# Designing a minibinder against epididymal secretory protein E1

The target is epididymal secretory protein E1 from a lophotrochozoan animal. Its site is a largely nonpolar surface of strands and loops, rich in valine, isoleucine and proline.

Target sequence: MCRPFVFLVCCLATSSLAMNVKFKDCGSAVGKISTVDVEPCKKEPCTLVRGTNATVTVAFKANEAATKLTASVHGIVAGVPVPFQVPVSNGCAPSGVACPTKTGQDYNYSTYVPVLKIYPKISVVVKWELKDQNGKDMFCFVIPAVIS

Starting binder: DNNVTESDVDIVEDHIDEIEKLLKGSKLDKLLKKARKRARKMRKILRKYGKGTKKENERFRVLMLAVVNIKHRLENGKATLEEVKKQLERALKQ

Computed backbone of the complex, before any changes:
């Protein structure tokens, strides 16, 4: 009931910050990425804290009328791609993109990836593809990250 | 850097057992046996030397990430047998 925590560091809520991250395009065949934001991320490479979720937001321009978009995410470790589950893999309405997309229109894609508590502490390169109904990438980006 | 522990090996062996149950009657018995052998080799390394080398830890952690993700995806109905086979082959190629 008292106010001792007015300056009490241990009572500070952790703040979550989104960061516009540097990314490398890995083959965005039918779209073009403008920005990739990761939350939380305070510095690059982003730290993915086990037992939490990481949210990705991608601003992109569609270069086709895609009727279906499906997320496909891999963590690359020592050259080995390991698939990660994206709980909401539907990249259309559930992820903020009205499908069918319109050629030339800008969209904001957003979803989250659970960072499981039992994951090992390891450096990964995250490869994120959003595939259309024909398996072509609306976008593909890679970013480095550290599971901690 | 943190070293691989025997608890990590326990996690991997338990995940392999659960994957085997989820895929009962599958053509993956040989791959799962190979994965289990790699986990048991890591346990021997830990018991004999106390820790793995950097390369041994990395090889084990690739397997660990793979089996954790395979089990998670199978439990959620998000993985096919062919995807699991391919993932195990890639993880064990090291």
């Amino acid at each position: 009931m008292c106010r001792p925590f007015v300056f009490l560091v241990c009572c500070l809520a952790t703040s979550s910050l989104a960061m516009n991250v540097k990314f490398k395009d890995c083959g965005s065949a039918v779209g073009k990425i403008s920005t990739v934001d990761v939350e939380p991320c305070k510095k690059e490479p982003c730290t993915l804290v086990r037992g939490t979720n990481a949210t990705v937001t991608v601003a992109f321009k569609a270069n086709e009328a895609a009727t279906k978009l499906t997320a496909s995410v891999h963590g690359i470790v020592a050259g080995v791609p390991v698939p990660f589950q994206v709980p909401v893999s539907n990249g259309c309405a559930p992820s903020g993109v009205a499908c069918p997309t319109k050629t030339g229109q800008d969209y904001n894609y957003s979803t989250y990836v659970p960072v499981l508590k039992i994951y090992p502490k390891i450096s990964v390169v995250v490869k994120w593809e959003l595939k259309d109904q024909n398996g072509k990438d609306m976008f593909c980006f890679v970013i480095p990250a550290v599971i901690s | 850097d943190n070293n691989v522990t025997e608890s990590d090996v326990d996690i991997v062996e338990d995940h392999i057992d659960e994957i085997e149950k989820l895929l009962k009657g599958s053509k993956l018995d040989k791959l799962l046996k190979k994965a289990r052998k790699r986990a048991r080799k890591m346990r021997k390394i830990l018991r004999k030397y106390g820790k793995g080398t950097k390369k041994e830890n990395e090889r084990f952690r690739v397997l660990m990430l793979a089996v954790v993700n395979i089990k998670h995806r199978l439990e959620n109905g998000k993985a096919t047998l062919e995807e699991v086979k391919k993932q195990l082959e890639r993880a064990l190629k090291q």

The 94-residue binder meets the site mainly through helix 3, with helix 4 alongside. Every structure and binding effect described here comes from computation, not measurement. Each mutant is compared with the baseline, the best design up to that point.

## Helix 3 and the loop that follows

What does K78Q do in the binder loop after helix 3? The mutant is predicted to bind more weakly. Lysine only grazes target Q85 and P87, and glutamine grazes Q85 alone. Such faint contacts do not explain the result.

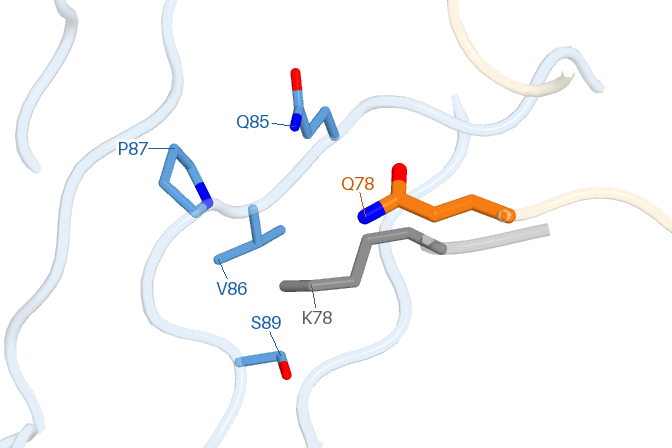
K78Q near target Q85 and P87, with the old side chain gray, the new one orange and target residues blue. Only one of the repeated predictions is pictured each time, with dashes for its possible hydrogen bonds; only those that persist from model to model count as bonds in the text.

How does N69W fare in helix 3? Predicted binding is about the same. Asparagine lies against target V82 and Y119, hydrogen bonding to Y119 and the P83 backbone. Tryptophan gives these up to rest on target P83 and F84. New contacts elsewhere, including binder D1 with target I122 and S123, may offset the loss.

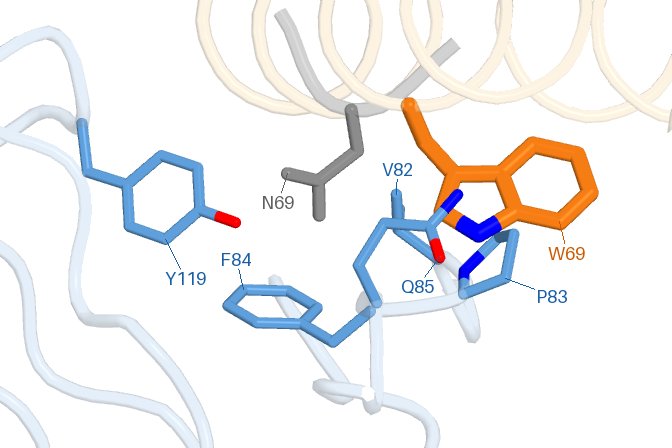
N69W with target V82, P83, F84 and Y119.

Does M64N, earlier in that helix, matter? Little change in binding is expected. Asparagine touches target P120 as methionine does, so this contact does not seem to need a long, nonpolar side chain.

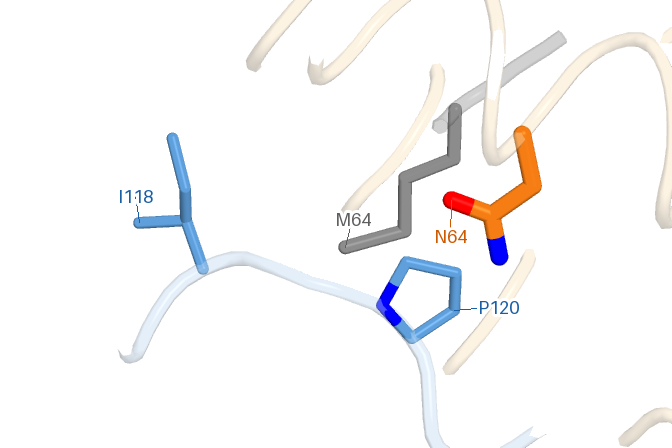
M64N beside target I118 and P120.

What follows from R73V, late in helix 3? This mutant is expected to be a weaker binder. Arginine spans target P83 and Q85, whereas valine touches only Q85, probably being too short to cover the proline.

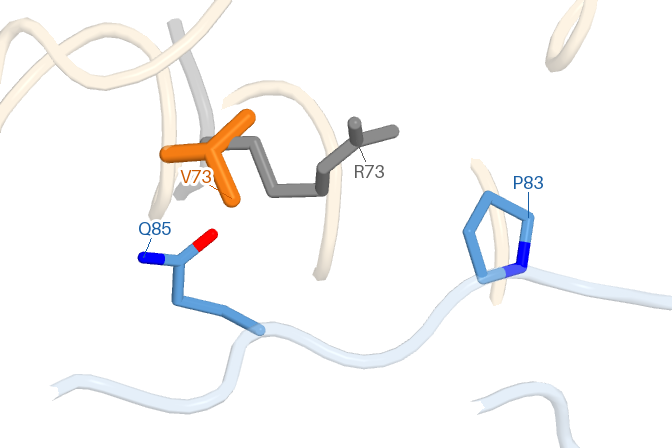
R73V with target P83 and Q85.

And V68D, in the same helix? It is predicted to bind far more weakly. Valine sits against target I118 and Y119, but the mutant yields no reliable bound structure to inspect. A likely cause is the cost of stripping water from a charged group to place it against nonpolar side chains.

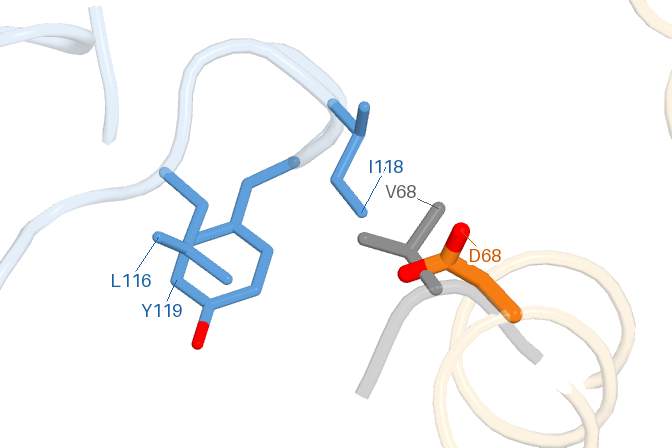
V68D near target L116, I118 and Y119.

What happens with N69L? The prediction is for weaker binding. Leucine touches target V82, F84 and Y119, but its side chain cannot make asparagine's hydrogen bonds. Tryptophan loses those too, so leucine may simply bring less in compensation.

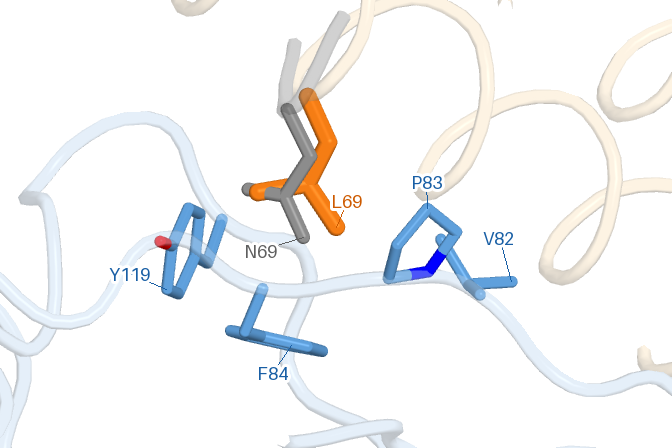
N69L among target V82, P83, F84 and Y119.

## The early turns of helix 3

What is the effect of R61K, which keeps the positive charge? The mutant is predicted to bind more tightly and becomes the baseline. Lysine retains arginine's contacts with target P120 and I122 and adds a hydrogen bond to the K121 backbone. Its compact amino group may fit there more easily than arginine's broad tip.

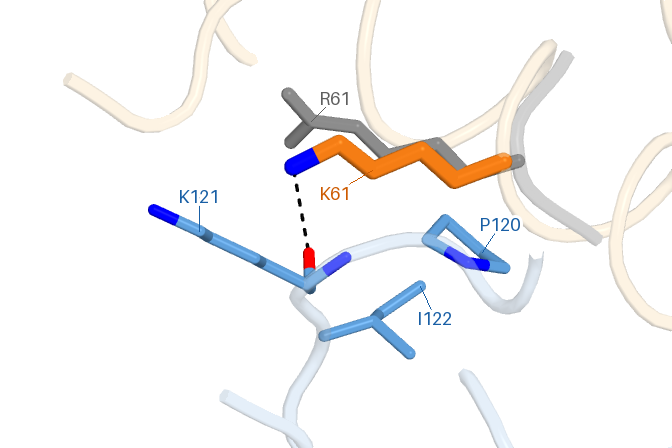
R61K with target P120, K121 and I122.

How does M64Q compare with this baseline? It is expected to be a stronger binder, and the substitution is carried forward. Glutamine keeps methionine's contact with target P120 and hydrogen bonds to the I118 backbone, while I11 in binder helix 1 now meets I118. Asparagine, a carbon shorter, makes no such bond, which suggests that reach matters.

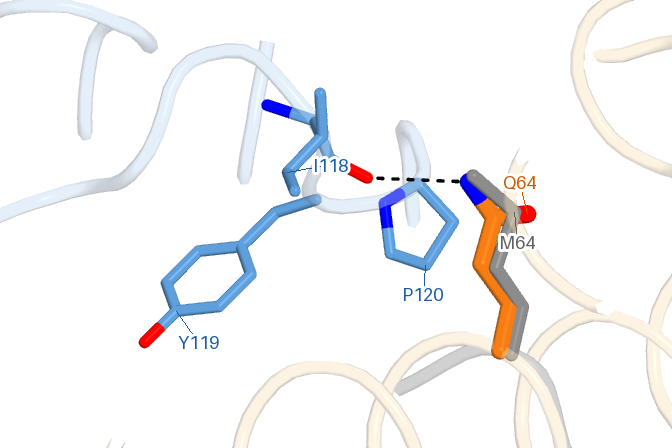
M64Q beside target I118, Y119 and P120.

What about E58M, nearer the start of the helix? It leaves predicted binding essentially unchanged. Glutamate touches target A78 and methionine touches I122 instead, apparently an even trade.

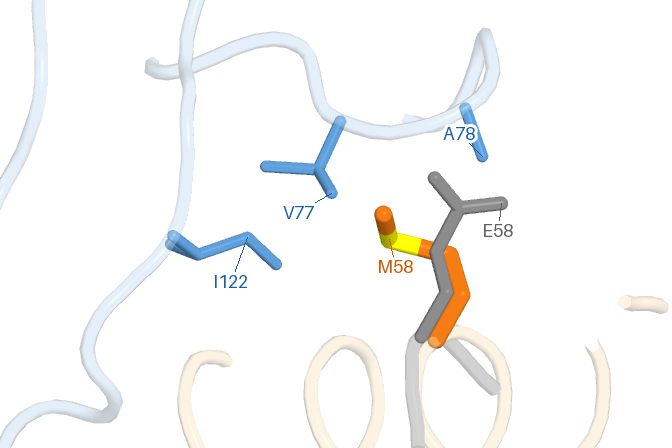
E58M near target V77, A78 and I122.

Where does Q64L lead? The mutant is predicted to bind more weakly. Leucine still meets target P120 but loses the hydrogen bond to the I118 backbone. Methionine, asparagine and leucine all lack this bond, making it the likely source of glutamine's advantage.

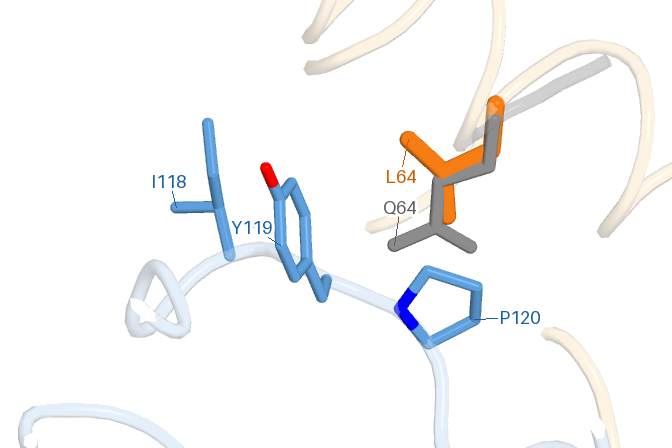
Q64L with target I118, Y119 and P120.

## The nonpolar face of helix 3 and its surroundings

What comes of pairing L65T in helix 3 with R90V in helix 4? The mutant is expected to bind about as well as the baseline. Leucine nestles among target V82, F84, Y119 and P120, while the smaller threonine reaches only V82 and F84. At binder position 90, old and new side chains alike merely brush target V80 and P81. Either both substitutions matter little or their effects cancel.

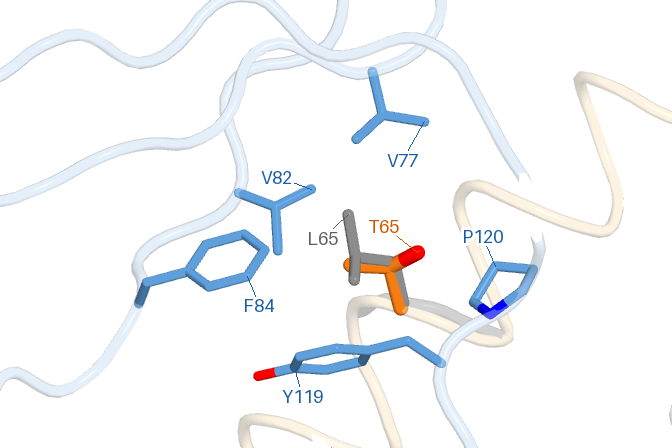
L65T among target V77, V82, F84, Y119 and P120.

How do E58D and V68Q act together in helix 3? A much weaker binder is predicted. Aspartate loses glutamate's contact with target A78, and glutamine keeps valine's contact with I118 but not Y119. Binder I11 and Q64 also lose their hold on target I118. The substitutions cannot be separated, although the earlier V68D result suggests that position 68 tolerates polar groups poorly.

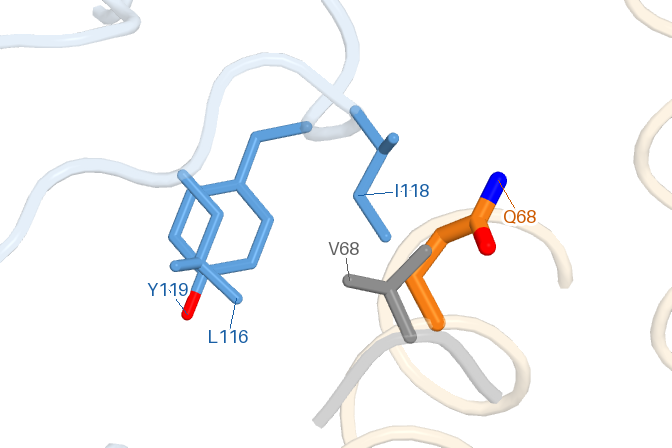
V68Q with target L116, I118 and Y119.

What if L65F is combined with A91K in helix 4? This mutant is predicted to bind much more weakly. Phenylalanine keeps leucine's partners and also reaches target G75, V77, I122 and I147. Lysine presses against target V80, which alanine only skims. Yet binder N69 loses its hydrogen bond to the target P83 backbone. Added bulk may disturb the seating of the helices, though neither substitution can be singled out.

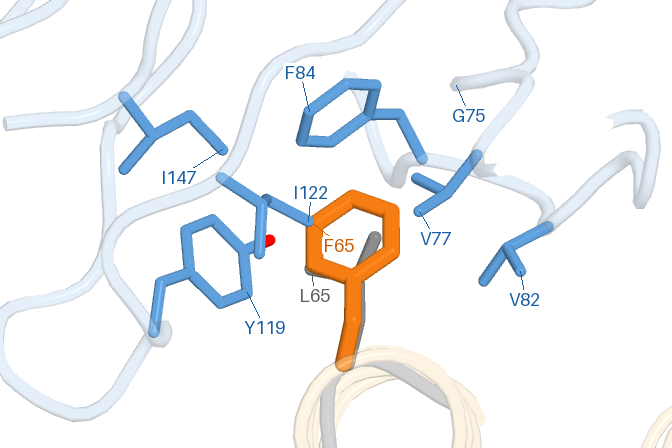
L65F among target G75, V77, V82, F84, Y119, I122 and I147.

## Around target P83

What do Q87T and R90L do together in helix 4? The pair is predicted to bind more tightly, and both substitutions join the baseline. Threonine keeps glutamine's contact with target P83, and leucine settles against P81, which arginine only brushes in the preceding baseline. Binder E83 now meets target P83, and binder R73 hydrogen bonds to target Q85 as binder N76 lets go of it. Shorter side chains may fit these prolines more snugly, but the credit belongs to the pair.

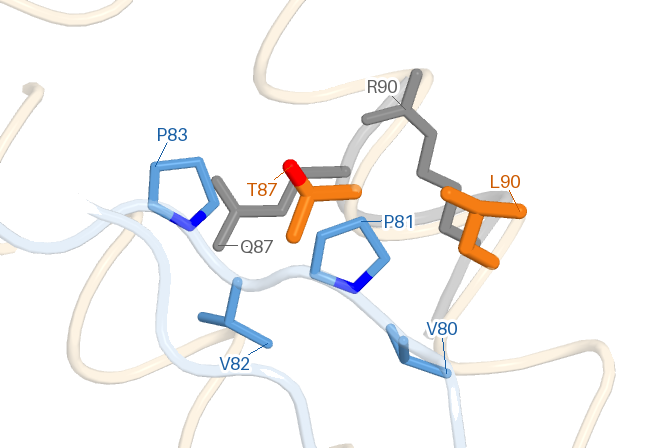
Q87T and R90L along target V80, P81, V82 and P83.

How does E83W in binder helix 4 turn out? It is expected to be a weaker binder. Tryptophan touches target P83 just as glutamate does, but binder N69 loses target V82, and binder R73 loses its P83 contact and Q85 hydrogen bond. The large ring may crowd its neighbours, or glutamate may help hold R73 in place.

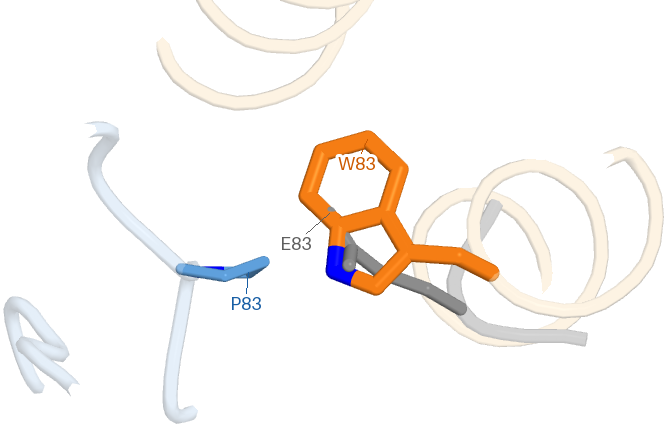
Binder E83W beside target P83.

What results from E58P with N69I in helix 3? Binding is predicted to be weaker. Proline makes no lasting target contact, where glutamate has only a faint one with A78. Isoleucine touches target V82, F84 and Y119 without asparagine's hydrogen bonds. This echoes N69L, but proline can also distort a helix, so either substitution may contribute.

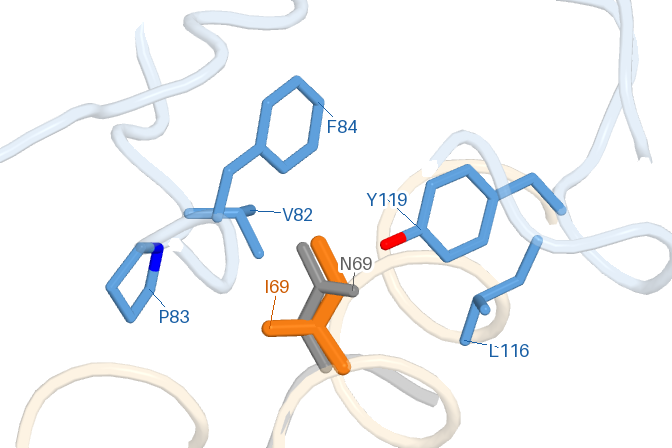
N69I with target V82, P83, F84 and Y119.

## The interface as a whole

The best design carries R61K, M64Q, Q87T and R90L. It is predicted to bind far more tightly than the starting binder, and its interface is modelled with confidence.

Final binder: DNNVTESDVDIVEDHIDEIEKLLKGSKLDKLLKKARKRARKMRKILRKYGKGTKKENERFKVLQLAVVNIKHRLENGKATLEEVKKTLELALKQ

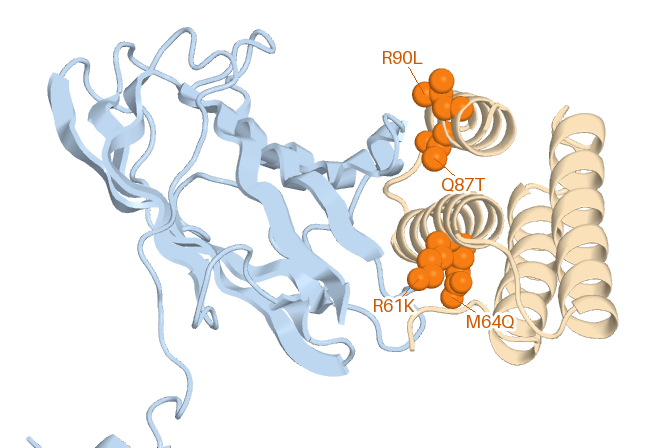
The final complex, with the target pale blue, the binder pale orange and side chains that differ from the start as orange spheres.

The predictions favor a nonpolar centre on binder helix 3, with V68 against target I118 and Y119, and L65 against V82, F84, Y119 and P120. Position 65 also accepts threonine, at least alongside R90V.

Around that centre, they favor polar side chains able to reach the target backbone: binder K61 to K121, Q64 to I118, and N69 to P83 as well as to the Y119 side chain. A long arginine at binder position 73 covers target P83 and Q85. On helix 4, T87 and L90 together suit target P83 and P81, with binder E83 beside them.

The predictions argue against aspartate, and probably other polar residues, at binder position 68. They also disfavor leucine at 64 or 69, valine at 73, glutamine at 78, tryptophan at 83, and the bulky pairing of F65 with K91. Covering more of this surface does not by itself improve predicted binding, particularly when hydrogen bonds are lost along the way.